# Substitutions in a nanobody directed at an ankyrin repeat domain-containing protein

The target was an ankyrin repeat domain-containing protein from a Chloroflexota bacterium.

Target sequence: MIQQLADDAMAGDAETVRRLLASLMLASDYTNEGWTALHPAVANGRVETARMLLRAGAAADARTGDAGSEQRRNKTPLALLAVEDRTGEGGTPVSPEVDSAMRALLREYGAS

Starting nanobody (VHH), numbered sequentially rather than by an antibody scheme: QVQLQESGGGLVQAGGSLRLSCTYSGQSFRILSSGWFRQAPGKERETVATILAADDFTQYADAVKGRFTISRDNAKDTVYLEMNSLKPEDTAVYYCASAVRPDRYRSSVNWGQGTQVTVSS

In silico complex, binder last:
């Protein structure tokens, strides 16, 4: 189930993410790959979905695990925004406005 | 630790109504989502109704839609299940559960002890 939450967060499917969160899924849980659902939402510019995850208890400064390339290991969501290949899988391009909104959102929820 | 306590269960005639309450207690916590679940003898526990604290988004099992209503009262640290038009097949132990955040990095799902609802024909 946590993989489904992460996949829907990556896609920006806010309606499905809301339903999963209402069904007592924990936004703070990690996938086997070492990401919370917030990480792919942030990396793919899904601002509304990221907000929903944060309101539902995702940790704005949760770090990715040790899997994948060095540039994506142990990264907070804010740090991922600075990584050139932040997803490792080719993400949706984001505008500077979306990037700025995402940074502001994360800081609103206590990221640094 | 957050503790959950159900109340309001009992015996009721078919067609009747009950209101279940689930009250939270404990130190410093934030409720993220809450739900009511039920388990009849010999059956798996099933979801009855859930509510997301952030925006009061609700979900209901098909079997209870239009008859049951979940709601929250933050001032009283309580979540309710209003049950109307009760049927014998609603007979079960009803549990409340909530996803809670006691601190920035950890969340957990906490469960109540359950309250019996019996609907006689």
């Amino acid at each position: 189930m946590i993989q489904q939450l992460a996949d829907d967060a990556m896609a920006g499917d806010a309606e499905t993410v809301r339903r999963l969160l209402a069904s007592l899924m924990l936004a703070s849980d990690y996938t086997n790959e070492g990401w919370t659902a917030l990480h792919p939402a942030v990396a793919n510019g899904r601002v509304e979905t990221a907000r929903m995850l944060l309101r539902a208890g995702a940790a704005a400064d949760a770090r990715t695990g040790d899997a994948g390339s060095e540039q994506r290991r142990n990264k907070t969501p804010l740090a991922l925004l600075a990584v050139e290949d932040r997803t490792g899988e080719g993400g949706t391009p984001v505008s500077p406005e979306v990037d700025s909104a995402m940074r502001a959102l994360l800081r609103e929820y206590g990221a640094s | 630790q957050v503790q959950l306590q159900e109340s309001g269960g009992g015996l009721v005639q078919a067609g009747g109504s009950l209101r279940l309450s689930c009250t939270y207690s404990g130190q410093s916590f934030r409720i993220l989502s809450s739900g009511w679940f039920r388990q009849a003898p010999g059956k798996e526990r099933e979801t009855v109704a859930t509510i997301l604290a952030a925006d009061d988004f609700t979900q209901y099992a098909d079997a209870v839609k239009g008859r049951f209503t979940i709601s929250r009262d933050n001032a009283k640290d309580t979540v309710y299940l209003e049950m109307n038009s009760l049927k014998p097949e609603d007979t079960a132990v009803y549990y409340c559960a909530s996803a809670v955040r006691p601190d920035r990095y950890r969340s957990s799902v906490n469960w109540g002890q359950g309250t019996q609802v019996t609907v006689s024909s």

All structures and effects on binding described here came from computation, and none was measured experimentally.

## I51T + S107F

The first variant combined I51T in CDR2 with S107F in CDR3 and was predicted to bind far more weakly than the starting design. Binder Ile51 had only grazed target Ala22, while Ser107 lay at the margin of target Leu26, Ser28 and Gly57. The variant could not be placed reliably on the target, and such faint original contacts did not explain the loss.

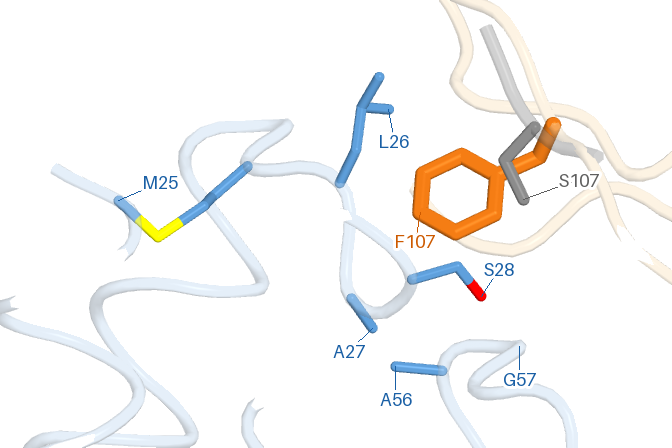
S107F is shown near target Leu26, Ser28 and Gly57, with the old side chain in gray, the new one in orange and target residues in blue. These views use one predicted model apiece and draw its polar contacts as dashes; only those that persist from model to model count as bonds in the text.

## G35Y + A54Y

Pairing G35Y in CDR1 with A54Y in CDR2 gave a large predicted loss. Binder Gly35 had lightly touched target Leu24, and Ala54 had rested against target Arg55 while hydrogen bonding to it through the backbone. No dependable complex emerged. Either site may have lacked room for an aromatic ring.

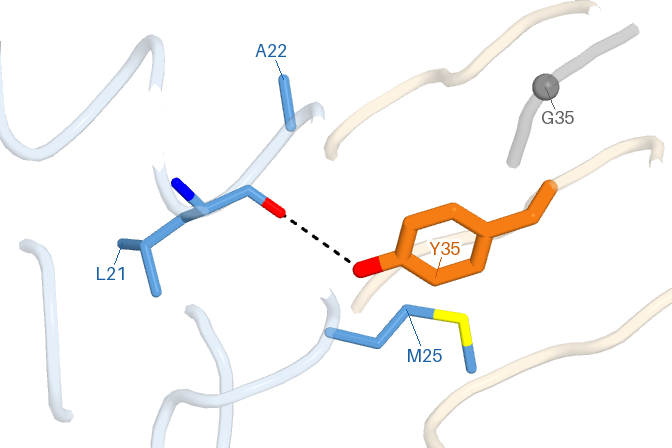
G35Y is shown with target Leu21, Ala22 and Met25.

## L52Y + S108V

L52Y in CDR2, together with S108V in CDR3, was predicted to weaken binding greatly. Binder Leu52 had made hydrophobic contact with target Leu21 and Ala22, whereas Ser108 scarcely reached target Leu26. A longer, hydroxyl-tipped ring might fit poorly where the leucine sat, although the variant's placement was too uncertain to confirm this.

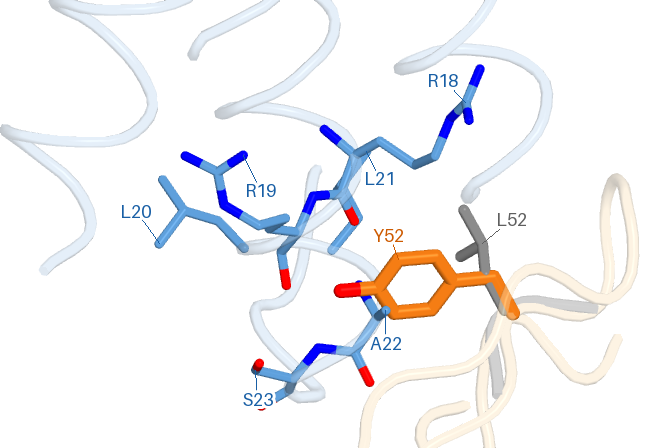
L52Y appears beside the target stretch from Arg18 to Ser23.

## L52I + R104K

The variant carrying L52I and the CDR3 substitution R104K was predicted to bind much worse. Binder Arg104 had formed a salt bridge with target Asp61 and a hydrogen bond to the backbone of target Gly110. Both substitutions preserved chemical class, yet no credible binding mode was found. Isoleucine branches closer to the backbone than leucine, and lysine offers fewer hydrogen-bonding options than arginine, so either difference could have mattered.

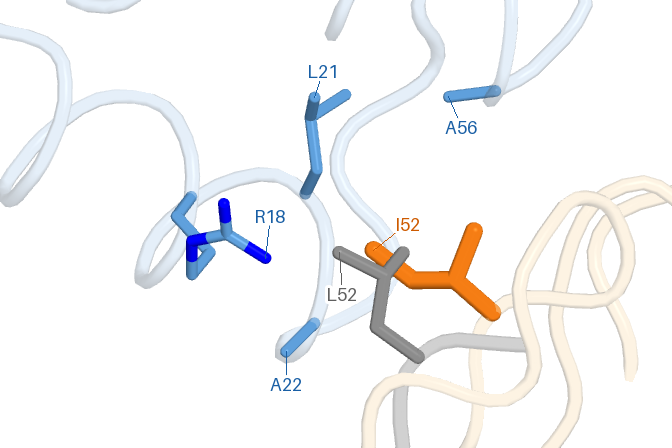
L52I is drawn among target Arg18, Leu21, Ala22 and Ala56.

## S33T + Y105F

S33T in CDR1 and Y105F in CDR3 together produced a large predicted loss. Binder Thr33 kept the serine's contact with target Ala22, reached target Leu24 and hydrogen bonded to the backbone of target Leu21. Tyr105, however, had lain against target Ala59 and Asp61 and hydrogen bonded to the latter, while phenylalanine held no lasting contact. The missing hydroxyl may have outweighed the additions in CDR1.

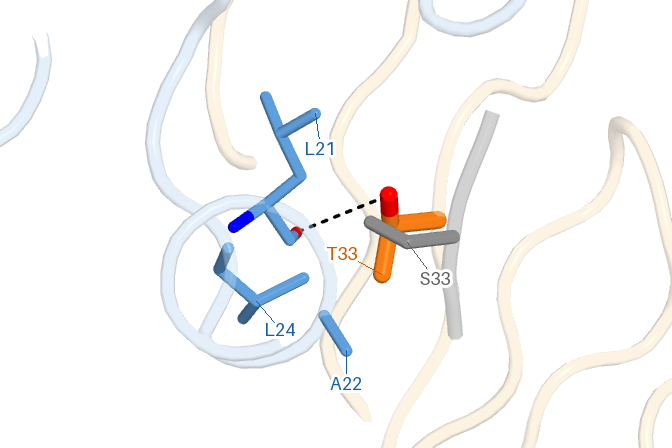
S33T is shown with target Leu21, Ala22 and Leu24.

## R104F + S107L

Two CDR3 substitutions, R104F and S107L, were predicted to weaken binding sharply. Binder Leu107 settled against target Leu26, Ser28 and Gly57, which serine had only brushed. Phe104 lost the arginine's bonds to target Asp61 and Gly110 and formed nothing steady in their place. The added packing apparently could not replace a positive charge facing the target's carboxylate, or was itself unfavorable.

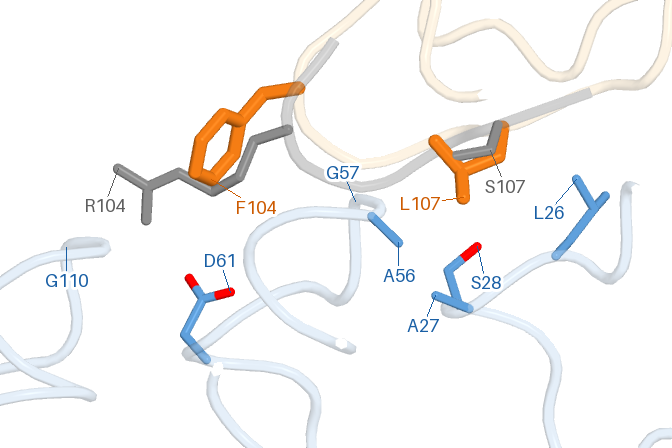
R104F and S107L appear with target Leu26, Ser28, Gly57, Asp61 and Gly110.

## S33G + S108I

With S33G and S108I, the nanobody was predicted to bind more weakly. Binder Gly33 gave up the serine's packing against target Ala22, and Ile108 remained marginal to target Leu26. Its neighbor Val109 lost contact with target Leu24. Binder Gln59 newly met target Ala22, and Ser107 gained a backbone hydrogen bond to target Ser28, but these additions seemingly did not compensate.

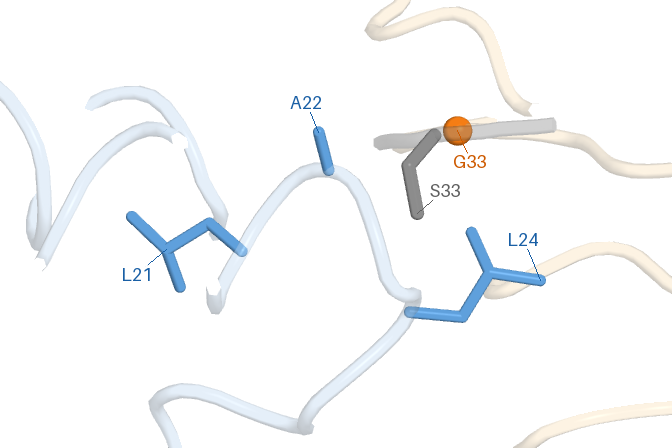
S33G is drawn beside target Leu21, Ala22 and Leu24.

## S33G + D55Y

Combining S33G with D55Y in CDR2 led to a large predicted loss. Binder Asp55 had formed a salt bridge with Arg18 on a target helix, a pairing that neutral tyrosine cannot reproduce. Removal of the charge was a plausible cause, but the variant had no trustworthy pose and the glycine may also have contributed.

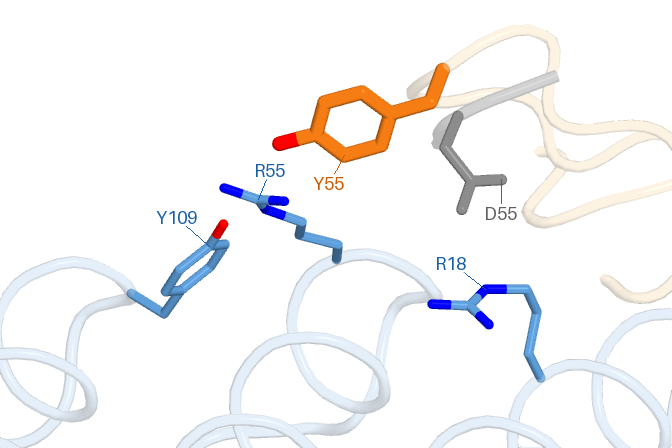
D55Y is shown with target Arg18, Arg55 and Tyr109.

## I51W + Y105N

I51W in CDR2 and Y105N in CDR3 yielded a predicted gain, and this variant replaced the starting design as the running best. Binder Trp51, like isoleucine, only grazed target Ala22, and Asn105 lost the tyrosine's contacts with target Ala59 and Asp61. Elsewhere, binder Leu52 and Asp55 began packing against target Arg18, while Ser33 eased away from target Ala22. The substituted residues' own contacts did not explain the gain, which may have reflected a repositioning of CDR2.

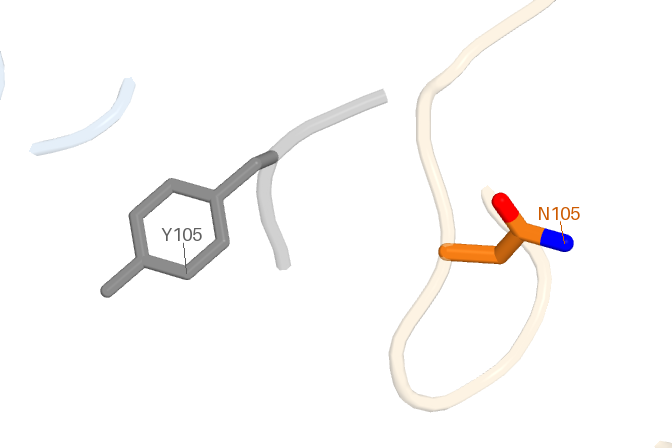
Y105N is shown with no target residue near enough to be drawn.

## S34G + S98R

Adding S34G in CDR1 and S98R in CDR3 was predicted to make binding much weaker than in the new running best. Both binder serines had been peripheral to target Leu24; Gly34 stayed so, and Arg98 found no stable partner. Binder Gln59 stopped packing against target Arg19, although other contacts appeared, including the salt bridge from Arg104 to target Asp61. These mixed changes left the loss unexplained.

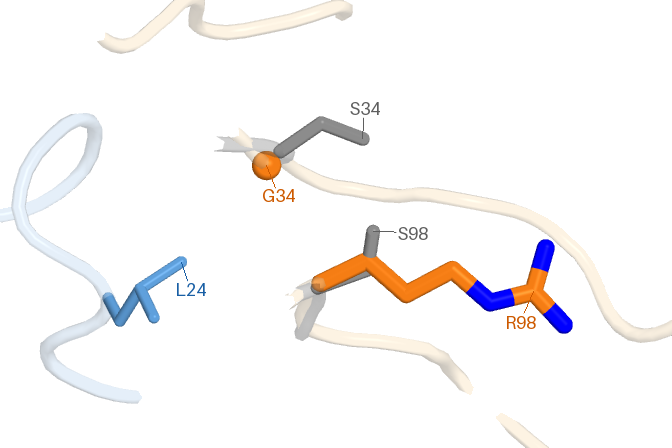
S34G and S98R are drawn with target Leu24.

## S33K + F57Y

S33K, paired with F57Y in CDR2, was predicted to bind far worse than the running best. Binder Lys33 hydrogen bonded to the backbone of target Leu21, Ser23 and Met25, and Tyr57 kept the phenylalanine's packing against target Arg18, Arg19 and Ala22. The contacts thus showed no obvious defect. One possibility is that stripping water from the new charge or hydroxyl cost more than the added bonds returned.

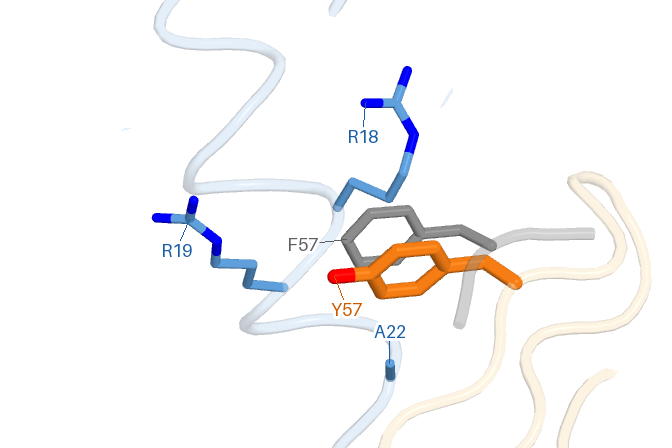
F57Y appears alongside target Arg18, Arg19 and Ala22.

## A53V + D55E

The CDR2 substitutions A53V and D55E were predicted to strengthen binding, and both were carried forward. Binder position 53 made no persistent target contact before or after. Asp55 had by now been packing against target Arg18 and forming salt bridges with target Arg18 and Arg55. Glu55 retained all of this and also reached target Met52. The same charge on a longer side chain probably suited the site, although an indirect effect of Val53 could not be excluded.

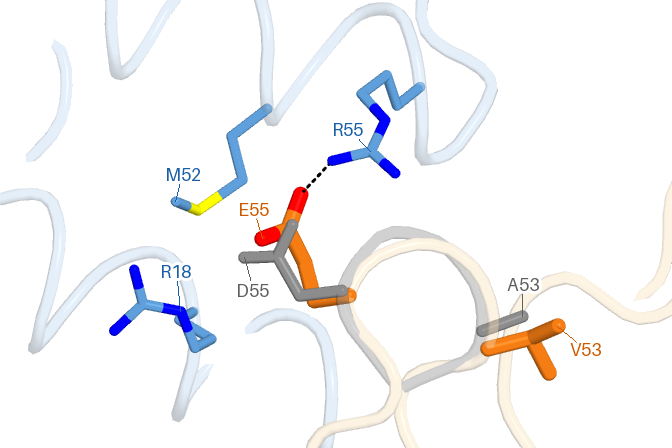
A53V and D55E are shown with target Arg18, Met52 and Arg55.

## P102L + N105Y

The CDR3 variant with P102L and the reversion N105Y was predicted to bind more tightly and became the running best. Unlike asparagine, binder Tyr105 lay against target Ala59 and Asp61 and hydrogen bonded to the carboxylate. Binder Arg104 regained its bonds to target Asp61 and Gly110, and Ser107 packed against target Leu26. Neither proline nor leucine at position 102 engaged the target steadily. The tyrosine offered the more direct explanation, but removing proline may also have let the loop settle.

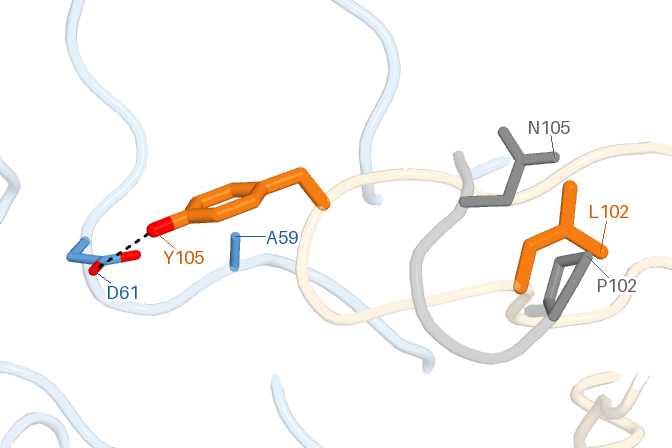
P102L and N105Y are drawn with target Ala59 and Asp61.

## S33A + R104K

S33A with R104K left predicted binding essentially unchanged, and neither was kept. Binder Ala33, like serine, only skimmed target Leu21, Ala22 and Leu24. Lys104 preserved the salt bridge to target Asp61 but lost the hydrogen bond to target Gly110. This suggested that charge was the main requirement at position 104, and that isoleucine was the likelier cause of the earlier L52I + R104K loss, albeit in a different background.

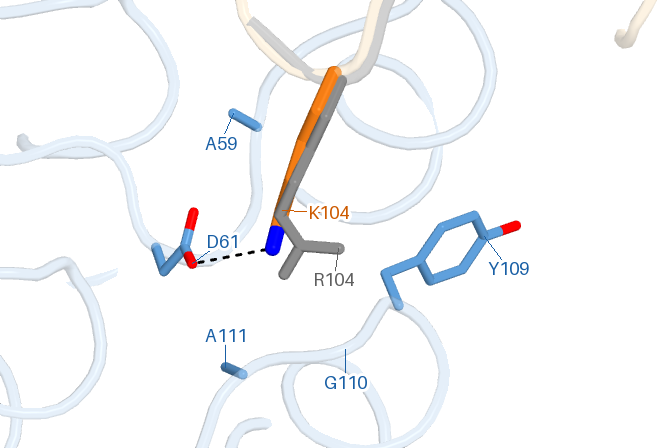
R104K is shown near target Ala59, Asp61 and Gly110.

## L52F + S107L

L52F and S107L brought a large predicted loss. Binder Phe52 kept the leucine's contacts with target Arg18, Leu21 and Ala22 and added target Met52 and Ala56. Leu107 exchanged the serine's contact with target Leu26 for target Ala27, Ser28 and Gly57. The broader packing did not explain the result, though either larger side chain may have strained a close fit.

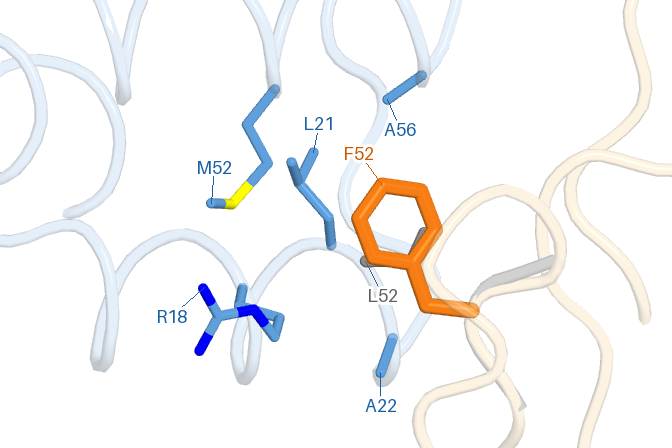
L52F appears among target Arg18, Leu21, Ala22, Met52 and Ala56.

## G35E + F57S

Together, G35E and F57S were predicted to weaken binding severely. No reliable complex was obtained. Serine could hardly have replaced the broad surface that binder Phe57 laid over target Arg18, Arg19 and Ala22. Glutamate at position 35 would also have brought bulk and charge near the hydrophobic target Leu24, so either substitution could have been responsible.

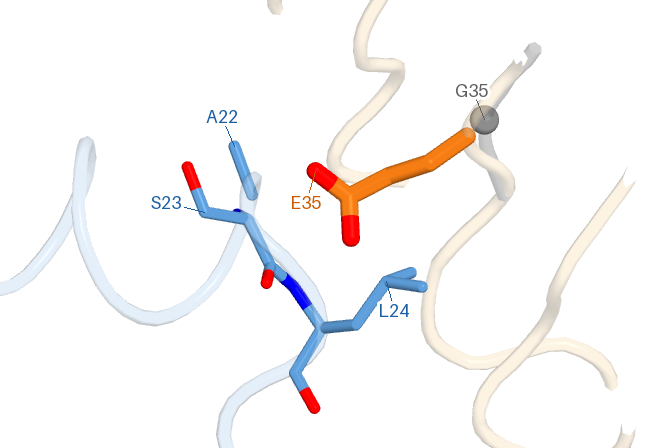
G35E is drawn with target Ala22, Ser23 and Leu24.

## A54L + Y105L

A nanobody bearing A54L and Y105L was predicted to bind worse. Binder Leu54 maintained the alanine's packing and backbone hydrogen bond with target Arg55. Leu105, lacking both ring and hydroxyl, only brushed target Ser28, Ala59 and Asp61. The contacts therefore pointed to position 105 as the more probable source of the loss.

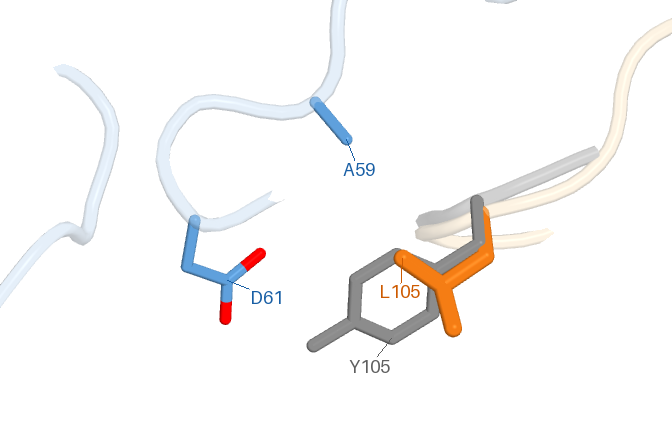
Y105L is shown beside target Ala59 and Asp61.

## S33T + S34T

The adjacent CDR1 substitutions S33T and S34T made no appreciable difference to predicted binding, and the running best was retained. Binder Thr33 again hydrogen bonded to the backbone of target Leu21 and packed against target Ala22 and Leu24. Thr34 had no steady contact, and Gln59 lost its packing against target Arg19. The apparent tolerance of Thr33 supported attributing the earlier S33T + Y105F loss mainly to phenylalanine.

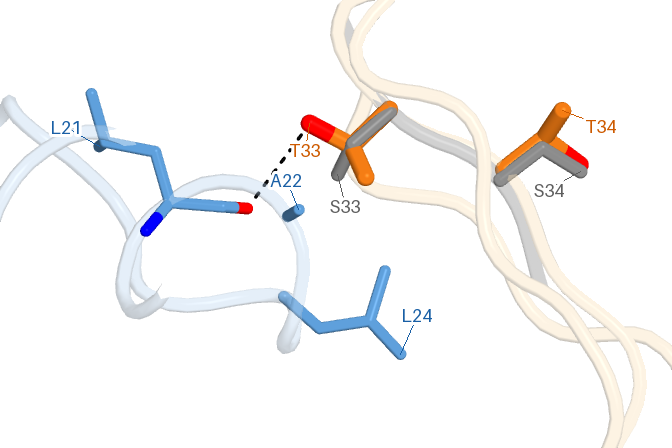
S33T and S34T appear with target Leu21, Ala22 and Leu24.

## R30W + Y105S

R30W in CDR1, combined with Y105S, resulted in a predicted loss. Binder Arg30 had barely reached target Arg55, and tryptophan made no sustained contact. Ser105 kept a hydroxyl but none of the tyrosine's interactions with target Ala59 and Asp61, presumably because its side chain was too short to span the gap.

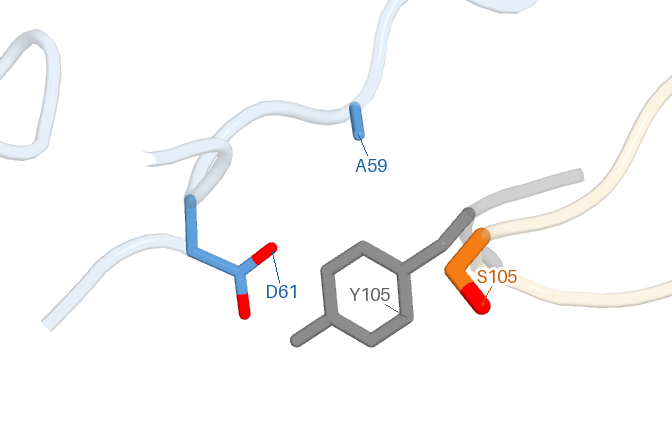
Y105S is drawn with target Ala59 and Asp61.

## I51W + A53V + D55E + P102L

The best design overall carried I51W + A53V + D55E + P102L, with the original Tyr105 restored, and was predicted to bind far more tightly than the starting nanobody.

Final sequence: QVQLQESGGGLVQAGGSLRLSCTYSGQSFRILSSGWFRQAPGKERETVATWLVAEDFTQYADAVKGRFTISRDNAKDTVYLEMNSLKPEDTAVYYCASAVRLDRYRSSVNWGQGTQVTVSS

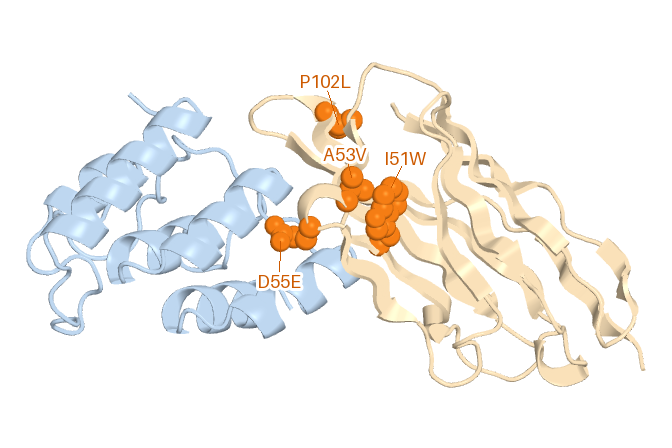
The whole final complex is shown with the target in pale blue, the binder in pale orange and the side chains that differ from the start as orange spheres.

## What the predictions favored against this target

On the target's helices, the predictions favored a closely fitted CDR2. Binder Leu52 and Phe57 supplied aliphatic and aromatic packing around target Arg18 and Ala22, and Gln59 lay against target Arg19. The small Ala54 held target Arg55 by packing and a backbone hydrogen bond. Position 55 suited an acidic residue: in the final model, glutamate formed a salt bridge with target Arg55 and packed against target Arg18 and Met52.

On the target's loops, the predictions favored a positive charge at binder position 104 and tyrosine at 105, both directed at target Asp61. Every replacement of that tyrosine accompanied a predicted loss except Y105N, which arrived with I51W and was later reversed. Hydrophobic binder residues completed the interface, with Leu32 against target Ala56 and Gly57, framework Phe37 against target Leu24, and Val109 against target Leu24 and Leu26. Binder Trp51, Val53 and Leu102 accompanied predicted gains with little or no target contact, and their individual contributions remained unresolved.

The predictions disfavored variants that replaced binder Gly35, Leu52 or Phe57, enlarged Ala54 or Ser107, put glycine or lysine at position 33, or removed the charge at 55 or 104. Because substitutions came in pairs, each of these cautions is an inference. Additional contacts alone were a poor guide to predicted binding, and the best model kept snug hydrophobic packing together with complementary charges.